# Nanobody variants against a bacterial 2-iminobutanoate/2-iminopropanoate deaminase

The target is a bacterial 2-iminobutanoate/2-iminopropanoate deaminase, possibly one domain of a longer protein. The binder is a nanobody of 125 residues.

Target sequence: MVRKVYNAEGVAASGPYSHAVDAGEFVYFSGQTAMNTIDGPDLTGNIAAQTEQCFNNLFKVMAEADVTSEDVVKVNVYLTTMKNFDAMNEVYKTLFQAPYPARTCVAVLELPLGAEVEIEIVAKK

Starting design: QVQLVESGGGSVQAGGSLRLSCAASGSLSSNVIVGWFRQAPGKEREGVAALLNRFDVAYYANSVKGRFTVSLDNAKNTVYLQMNSLKPEDTALYYCAAYENVRVAPLREKYVDYWGQGTQVTVSA

Predicted starting complex, target first:
Amino acid sequence: MVRKVYNAEGVAASGPYSHAVDAGEFVYFSGQTAMNTIDGPDLTGNIAAQTEQCFNNLFKVMAEADVTSEDVVKVNVYLTTMKNFDAMNEVYKTLFQAPYPARTCVAVLELPLGAEVEIEIVAKK
Amino acid sequence: QVQLVESGGGSVQAGGSLRLSCAASGSLSSNVIVGWFRQAPGKEREGVAALLNRFDVAYYANSVKGRFTVSLDNAKNTVYLQMNSLKPEDTALYYCAAYENVRVAPLREKYVDYWGQGTQVTVSA
């Protein structure tokens, strides 16, 4: 079985992963940081802007997969400290409406590329 | 309130091209979804193309992917639909549409807040 994949321009793919994999009923997305943006600004310390860029990258991949925010069933949010939750959540709440996707939000020790926010999603076709 | 006025419709032979324009009165916010719907005689109105302005991401109906391009010129407050490789089945009344909610699926008529009056496109065999 050969993986059906989606990749978006403007989002870096510098490793052994695809931006998204089509698993039939569900599409699984790689996590995105603001540092995955090709030629993007340095957003270190700006949690709202990093969150915005994570979703910008994800929406580019979602369009390649022909899924929208209404199709998202799970969101995983990874922060480097829970002190950043409110800044992340202010952006997050502008992108979904009830009934909301399931969400996990945790703080991890470190994220790739010096990121302070990473977001991944799962969508149902 | 926003008013939308379409232009650029007309008659064209199959394989030809047309560009539709939609002038918007009033400022379109960065959160706007702008797009195009069409209605053929005796058919329900269907989504054709939509642009999520916030992320500069476009969605297309499968029947027009690769042939149609939607864009927004923010300076002129004008939405465009470039239609290439036109087919007789593209014959329809084309409506410009806008709505301020990236939280919803583009190309869904029920979410549209503002409609244009429509411009006719006729593609002869």
């Amino acid at each position: 079985m050969v993986r059906k994949v989606y990749n978006a321009e403007g989002v870096a793919a510098s490793g052994p992963y695809s931006h998204a994999v089509d698993a039939g009923e569900f599409v699984y997305f790689s996590g995105q940081t603001a540092m995955n943006t090709i030629d993007g600004p340095d957003l270190t310390g700006n949690i709202a802007a990093q969150t915005e860029q994570c979703f910008n990258n994800l929406f580019k991949v979602m369009a390649e997969a022909d899924v929208t925010s209404e199709d998202v069933v799970k969101v995983n949010v990874y922060l480097t400290t829970m002190k950043n939750f409110d800044a992340m959540n202010e952006v997050y709440k502008t992108l979904f409406q009830a009934p909301y996707p399931a969400r996990t939000c945790v703080a991890v020790l470190e994220l790739p590329l010096g990121a302070e926010v990473e977001i991944e999603i799962v969508a149902k076709k | 309130q926003v008013q939308l006025v379409e232009s650029g419709g007309g008659s064209v032979q199959a394989g030809g091209s047309l560009r539709l324009s939609c002038a918007a009165s009033g400022s379109l916010s960065s959160n706007v979804i702008v797009g195009w719907f069409r209605q053929a005689p005796g058919k329900e109105r269907e989504g054709v193309a939509a642009l999520l302005n916030r992320f500069d991401v476009a969605y297309y109906a499968n029947s027009v992917k690769g042939r149609f391009t939607v864009s927004l010129d923010n300076a002129k407050n004008t939405v465009y639909l470039q239609m290439n490789s036109l087919k007789p089945e593209d014959t329809a009344l084309y409506y410009c549409a806008a709505y301020e909610n990236v939280r919803v699926a583009p190309l869904r008529e029920k979410y549209v807040d503002y409609w244009g009056q429509g411009t006719q496109v006729t593609v002869s065999a």

Residues are numbered sequentially along each chain as shown, not by an antibody scheme. Every structure and every binding outcome here is computed; the effects are plausible, but none has been measured.

## The site and the starting contacts

The starting nanobody addresses a mixed surface. The target offers apolar side chains at Phe55, Phe59 and Leu95, acids at Glu52, Asp66 and Glu70, and a polar stretch around Val67, Thr68 and Ser69.

CDR2 supplies Leu52, Arg54, Phe55, Val57 and Tyr59; CDR3 supplies Arg103, Ala105, Pro106 and Tyr111. Framework Lys65 pairs with target Asp66. Each variant below is compared with the current lead, which at first is this starting design.

## P106S

Variant P106S brings a plain loss of predicted affinity, so the starting design remains the current lead. Pro106 sits in CDR3, where it rests against target Thr68. The model finds no dependable placement for Ser106. A likely reason is that serine is smaller and more polar, offering less apolar surface to Thr68.

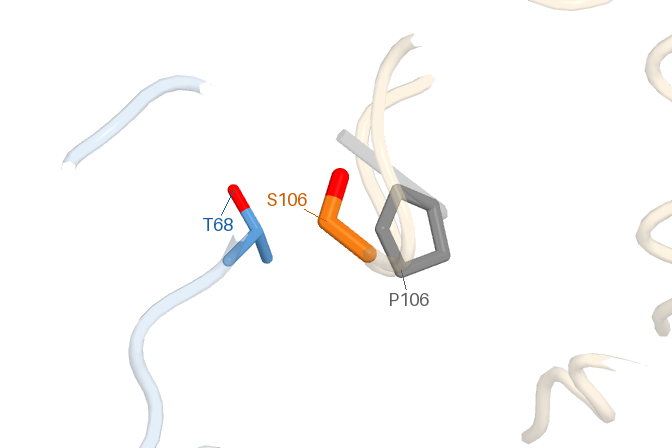
Close-up of P106S near target Thr68, with the old side chain in gray, the new one in orange and the target's residues in blue. Throughout, dashed lines are the polar contacts of just the one model drawn; a bond that most other predictions lack is treated as absent in the text.

## R103E/V104I

Given R103E/V104I, the model would expect binding that is greatly diminished, and the lead is unchanged. In CDR3, Arg103 hydrogen-bonds to the backbone of target Thr94, makes a backbone hydrogen bond to Ser69 and lies along Thr94 to Gln97. Neighboring Val104 has only marginal contact. Neither replacement is placed reliably. Glutamate reverses the charge in a region that includes target Glu70, which may contribute, but the two substitutions are not separated.

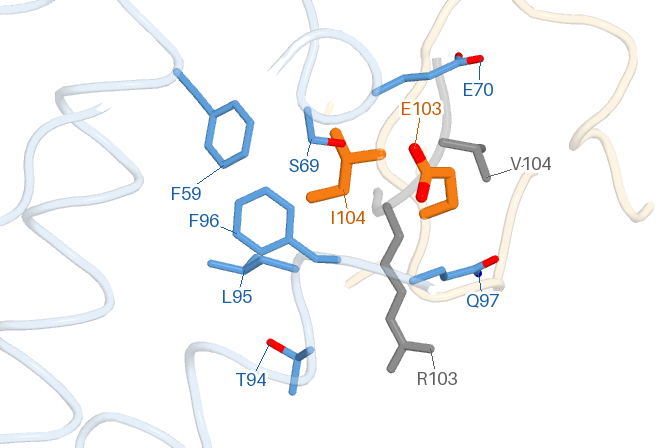
Close-up of R103E and V104I, with target residues including Ser69, Glu70, Thr94 and Leu95.

## R103Y/A105T/Y111W

The annotation for R103Y/A105T/Y111W is affinity-reducing, a plain predicted drop, and the variant is set aside. All three positions are in CDR3. Arg103 holds the Thr94 to Gln97 stretch, Ala105 touches Thr68 and Glu70, and Tyr111 hydrogen-bonds to Glu70. None of the new side chains has a trustworthy position. Tyrosine lacks arginine's positive charge, a possible factor, though the shares of the three substitutions remain unknown.

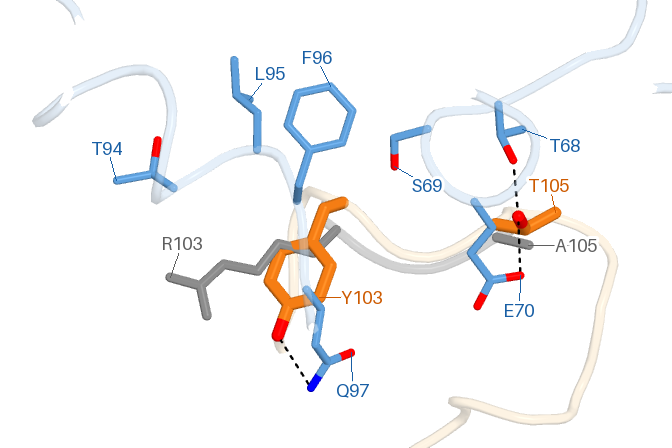
Close-up of R103Y and A105T, with target residues including Thr68, Glu70, Thr94 and Leu95.

## R54N/F55M/Y111N

Against the target, the R54N/F55M/Y111N form is predicted to perform far worse than the current lead, which stays in place. In CDR2, Arg54 forms a salt bridge with target Glu52 and a hydrogen bond to Thr94, while the binder's Phe55 packs among target Phe55, Asn56, Phe59 and Leu95. In CDR3, Tyr111 bonds to Glu70. The replacements have no reliable pose. Asparagine carries no charge to pair with Glu52, which probably hurts, but the loss belongs to the set.

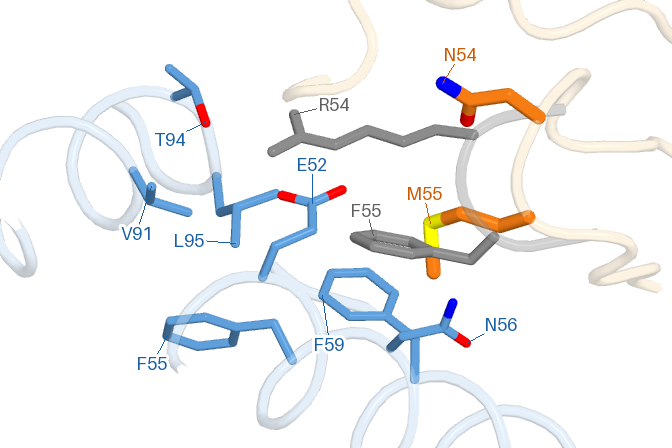
Close-up of R54N and F55M laid onto the earlier design's pose, with target residues including Glu52, Phe59, Thr94 and Leu95.

## V57M/R103V

Variant V57M/R103V shows a large loss of predicted affinity and is not carried forward. Val57, in CDR2, packs against target Phe59 and Lys60; Arg103, in CDR3, contributes its hydrogen bonds and its contact along Thr94 to Gln97. The model cannot position either new side chain with confidence. Valine's side chain cannot hydrogen-bond as arginine's does, a plausible part of the cost. What V57M does by itself is untested.

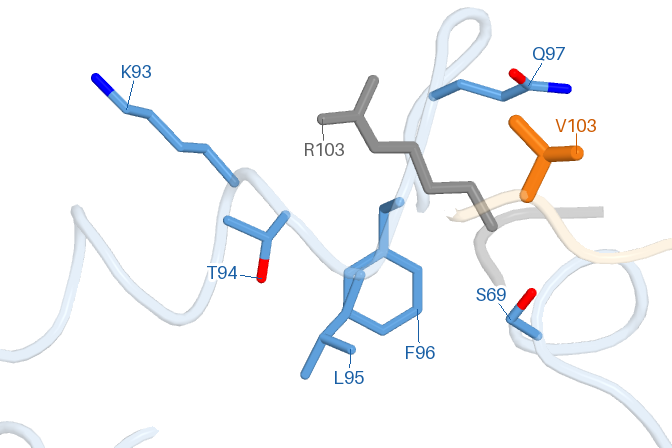
Close-up of R103V laid onto the earlier design's pose, with target residues including Ser69, Thr94, Leu95 and Gln97.

## L52E/A105P

Given L52E/A105P, the model would expect binding that is severely diminished, leaving the lead as it was. Leu52, in CDR2, packs on target Phe59, and Ala105, in CDR3, touches Thr68 and Glu70. No reliable contacts can be read for the replacements. Glutamate puts a charge where an apolar side chain met an aromatic ring, an unfavorable exchange on general grounds. A105P may also contribute.

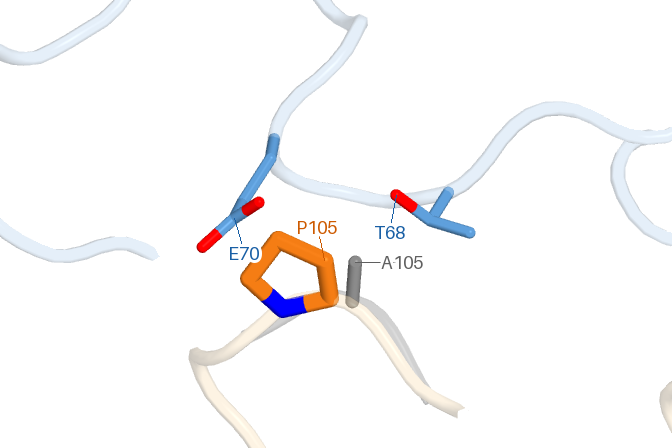
Close-up of A105P laid onto the earlier design's pose, with target Thr68 and Glu70.

## N31D

The annotation for N31D is affinity-enhancing, a plain predicted improvement, and this variant becomes the current lead. Residue 31 lies in CDR1. Neither the original asparagine nor the new aspartate keeps a steady contact with the target. The substitution adds a negative charge, but the contacts do not show why that should help.

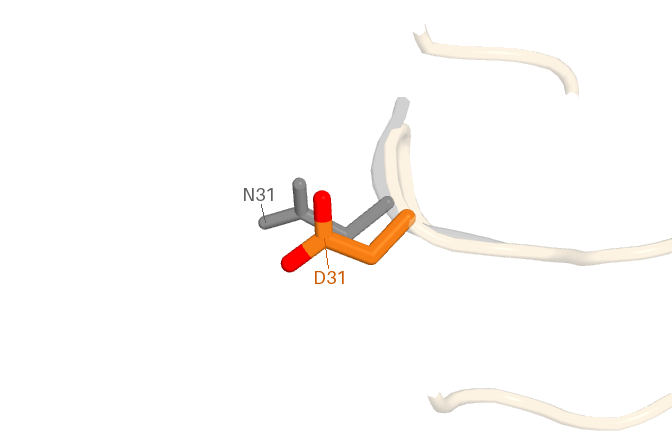
Close-up of N31D, where no target residue is close enough to be drawn.

## F55W/V102L

Against the target, the F55W/V102L form is predicted to perform far worse than the N31D lead, so it is dropped. The binder's Phe55 sits in CDR2 among target Phe55, Asn56, Phe59 and Leu95. Val102, in CDR3, only grazes Thr94 and Leu95. Neither new side chain is placed reliably. Tryptophan is aromatic too but larger, so it may not fit the space phenylalanine uses; the pair leaves that unproven.

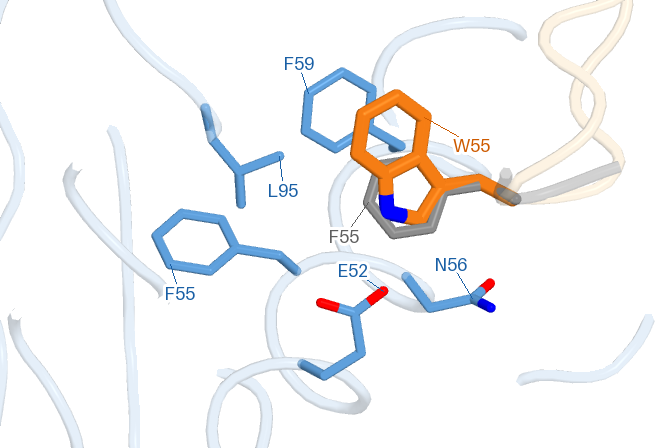
Close-up of F55W laid onto the earlier design's pose, with target residues including Phe55, Asn56, Phe59 and Leu95.

## A105G

Variant A105G carries a large loss of predicted affinity, and the N31D lead stands. In this lead, Ala105 of CDR3 packs on target Thr68. Gly105 keeps only a faint contact with Thr68 and Glu70. Removing the methyl group takes away a little apolar surface, which fits the direction of the change. The size of the drop is more than these contacts explain.

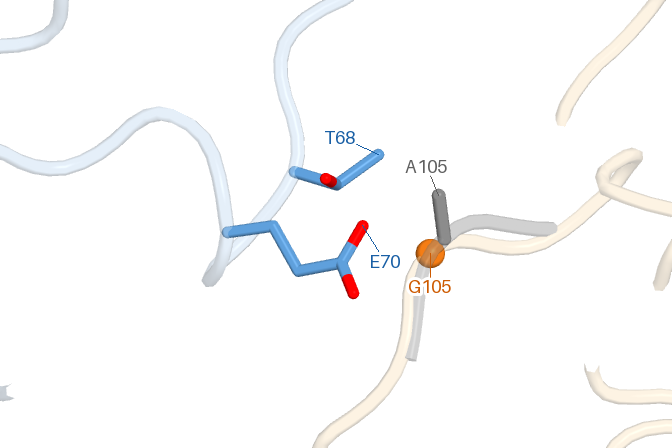
Close-up of A105G, with target Thr68 and Glu70.

## S30R/L52I/V102L

Given S30R/L52I/V102L, the model would expect binding that is greatly improved, and the variant becomes the current lead, retaining N31D. Ser30, in CDR1, had no steady contact; Arg30 forms a salt bridge with target Glu52. In CDR2, Ile52 keeps the packing on Phe59 that Leu52 had. In CDR3, Leu102 now packs on Leu95, which Val102 only grazed. The added pairing of opposite charges is a reasonable contributor, but the gain belongs to all three substitutions together.

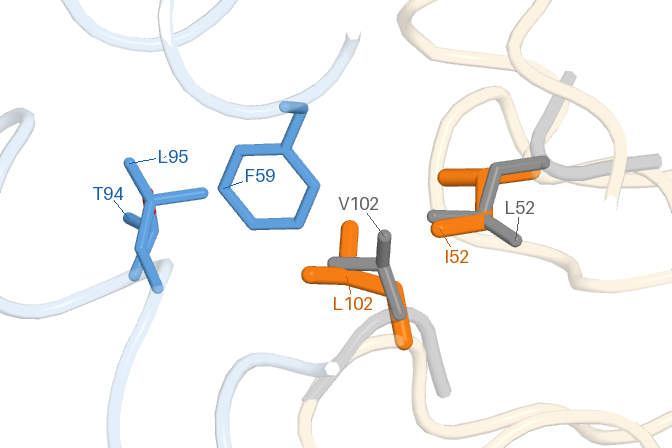
Close-up of L52I and V102L, with target Phe59, Thr94 and Leu95.

## L102T/V104R/Y111N

The annotation for L102T/V104R/Y111N is affinity-reducing, a plain predicted loss, and the lead does not change. In CDR3, Thr102 only brushes Ser69 and Leu95 where Leu102 packed on Leu95. Arg104 gains nothing firm over Val104, and Asn111 loses Tyr111's hydrogen bond to Glu70. Asn101 also loses its bond to Gln97. New hydrogen bonds from Arg103 to the backbone of Lys93, and from the backbone of Ala105 to Glu70, do not offset the change. Threonine's smaller, more polar side chain suits Leu95 less well, though the three effects are not isolated.

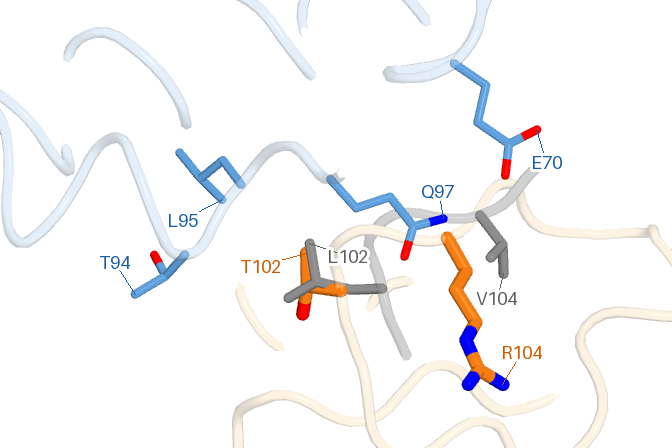
Close-up of L102T and V104R, with target Glu70, Thr94, Leu95 and Gln97.

## I52V/R103L

Against the target, the I52V/R103L form is predicted to perform far worse than the current lead and is left behind. Val52, in CDR2, loses the steady contact Ile52 had with target Phe59. In CDR3, Leu103 still packs on Ser69, Leu95, Phe96 and Gln97, but Arg103's hydrogen bonds are gone. Leu102 gains contact with Phe59, while Tyr59, Ala105 and Tyr111 each lose some packing. Apolar contact alone seems a poor substitute for arginine's polar bonds, although I52V may share the blame.

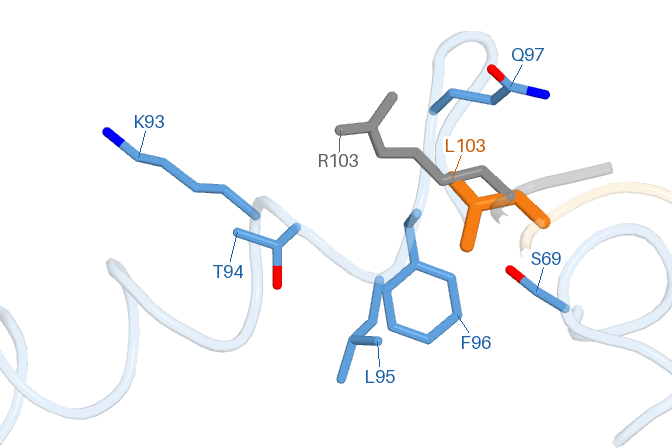
Close-up of R103L, with target residues including Ser69, Thr94, Leu95 and Gln97.

## R54M/R103Y/A105R

Variant R54M/R103Y/A105R produces a large loss of predicted affinity, and the lead is retained. Arg54 in CDR2 pairs with target Glu52 and bonds to Thr94; Arg103 in CDR3 bonds to the backbone of Thr94; Ala105 packs on Thr68. The new side chains have no dependable placement. Methionine cannot replace the charge facing Glu52, one likely cost among three unseparated changes.

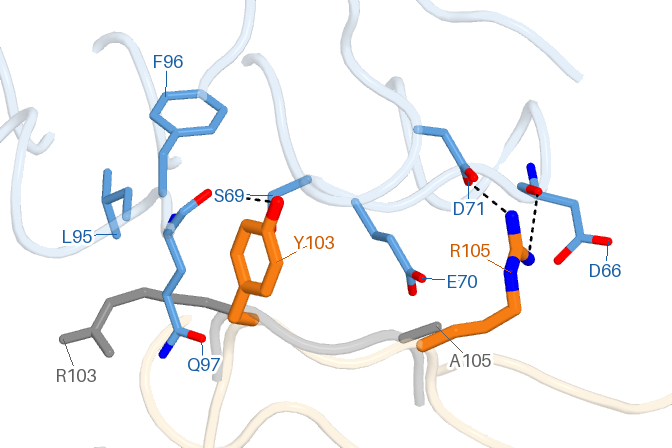
Close-up of R103Y and A105R, with target residues including Asp66, Ser69, Glu70 and Leu95.

## R54S/Y59R/A105M

Given R54S/Y59R/A105M, the model would expect binding that is heavily diminished, and nothing is carried forward. Besides Arg54 and Ala105, this set alters Tyr59 of CDR2, which packs on target Ala63, Val67 and Thr68 and hydrogen-bonds to the backbone of Val67. None of the replacements is positioned reliably. Serine, like the other neutral residues tried at 54, cannot form the salt bridge with Glu52, but the separate contributions are unknown.

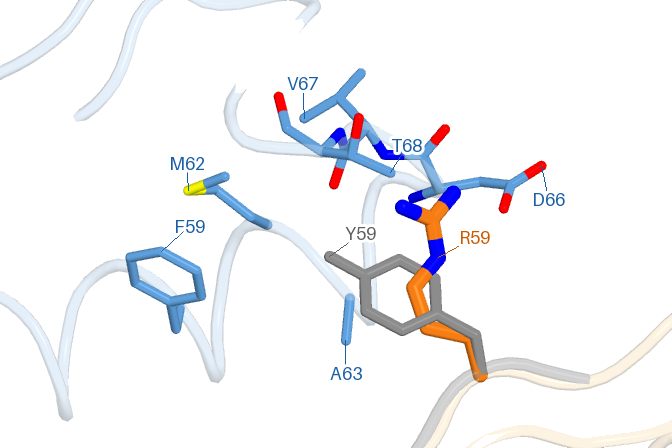
Close-up of Y59R laid onto the earlier design's pose, with target residues including Ala63, Asp66, Val67 and Thr68.

## A105G in the S30R/N31D/L52I/V102L background

The annotation for A105G in this background is affinity-neutral, a predicted tie, and the lead keeps its alanine. Gly105 gives up packing on target Thr68 but makes a backbone hydrogen bond to Glu70, while Arg103 loses its backbone hydrogen bond to Ser69. The gain and losses may roughly cancel. The same substitution looked very costly in the N31D lead, so its effect depends on the surrounding sequence.

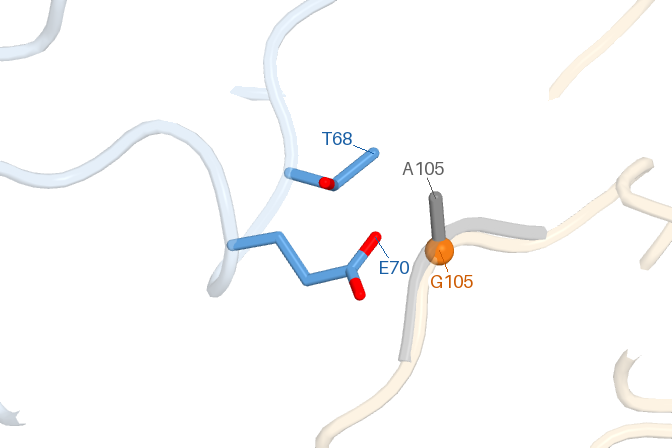
Close-up of A105G in the later background, with target Thr68 and Glu70.

## L102Y/R103P/P106L

Against the target, the L102Y/R103P/P106L form is predicted to perform far worse than the current lead, which holds. These CDR3 positions contact target Leu95 through Leu102, Ser69 and Thr94 to Gln97 through Arg103, and Thr68 through Pro106. No replacement has a trustworthy pose. Proline removes arginine's charge and side-chain hydrogen bonding, a probable liability, but the other two changes cannot be cleared.

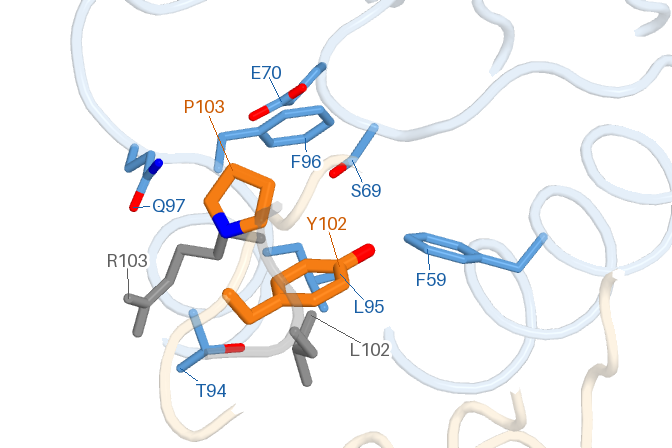
Close-up of L102Y and R103P laid onto the earlier design's pose, with target residues including Phe59, Ser69, Thr94 and Leu95.

## F55G/L102F/Y111F

Variant F55G/L102F/Y111F causes a large loss of predicted affinity and is rejected. The binder's Phe55 fills the area around target Phe55, Asn56, Phe59 and Leu95; Leu102 packs on Leu95, and Tyr111 hydrogen-bonds to Glu70. The new residues cannot be placed with confidence. Glycine has no side chain to occupy that apolar area, which likely matters, though all three substitutions could contribute.

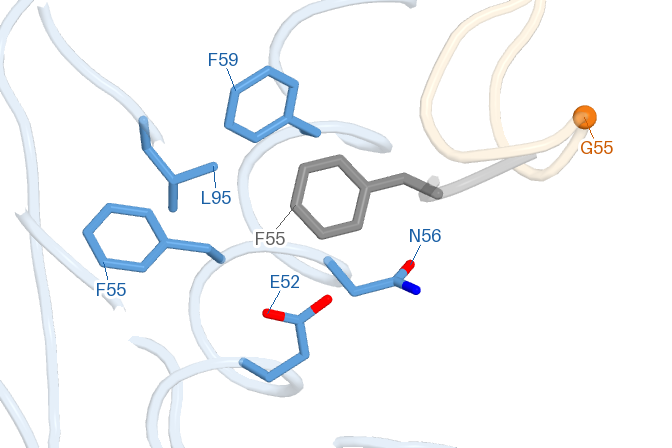
Close-up of F55G laid onto the earlier design's pose, with target residues including Phe55, Asn56, Phe59 and Leu95.

## Y99E/E100L

Given Y99E/E100L, the model would expect binding that is plainly improved, and the variant becomes the current lead. Both positions are in CDR3, and neither touches the target steadily before or after. The changes appear elsewhere: Arg103 forms a salt bridge with target Glu70, and the binder's Phe55 gains contact with Glu52 and a backbone hydrogen bond to Asn56. Ile52 loses its packing on Phe59, and Tyr59 its packing on Thr68. The new charge pairing may help, but the contacts do not show how these two substitutions bring it about.

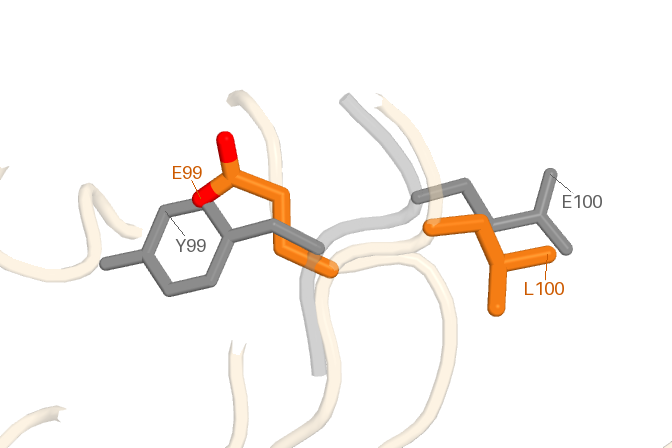
Close-up of Y99E and E100L, where no target residue is close enough to be drawn.

## The resulting design

The overall best is the Y99E/E100L variant, which also carries S30R, N31D, L52I and V102L. It is predicted to bind far better than the starting design, and its modeled interface is confident.

Final design: QVQLVESGGGSVQAGGSLRLSCAASGSLSRDVIVGWFRQAPGKEREGVAALINRFDVAYYANSVKGRFTVSLDNAKNTVYLQMNSLKPEDTALYYCAAELNLRVAPLREKYVDYWGQGTQVTVSA

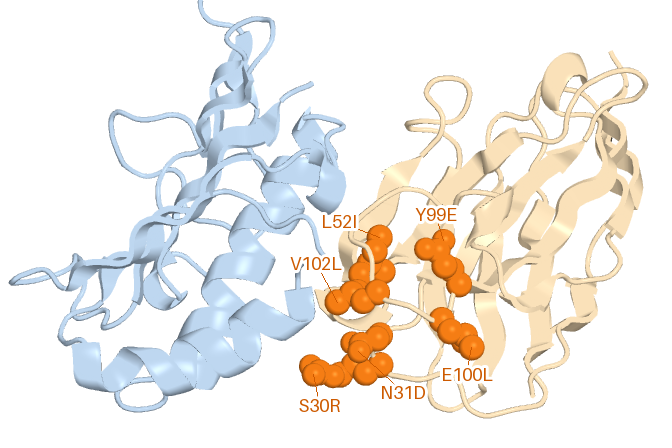
The whole final complex, with the target in pale blue, the binder in pale orange and the side chains that differ from the start as orange spheres.

## What this target wants from a binder

The predictions favor positive charge facing the target's acids. In the final model, Arg30 and Arg54 pair with Glu52, while Arg103 and Arg108 pair with Glu70. Every variant replacing Arg54 or Arg103 is predicted to lose, whether the newcomer is acidic, polar or apolar. Those changes always came in company, so the evidence is consistent rather than isolated.

Between the acids, the surface favors well-fitted apolar side chains. Phenylalanine at binder position 55 is the safest choice; methionine, tryptophan and glycine all appear in losing sets. Isoleucine at 52 and leucine at 102 belong to a winning set, but Ile52 has no listed contact in the final model, so its role is less certain. Valine or glutamate at 52, and threonine, tyrosine or phenylalanine at 102, appear only in losing combinations.

Near Thr68, small and apolar is the better guide. Pro106 is best kept, since serine alone costs affinity in the model. Ala105 is a sound default: glycine ranges from very costly to neutral with background, and larger residues appear only in losing sets. Tyr59 and Tyr111 are also prudent to keep, although no variant tests either alone.

Finally, contacts are not the whole account. N31D helps by itself without touching the target, and Y99E/E100L helps as a pair in the same way. The predictions therefore favor exploring loop positions beside the interface while leaving the arginines and Phe55 intact.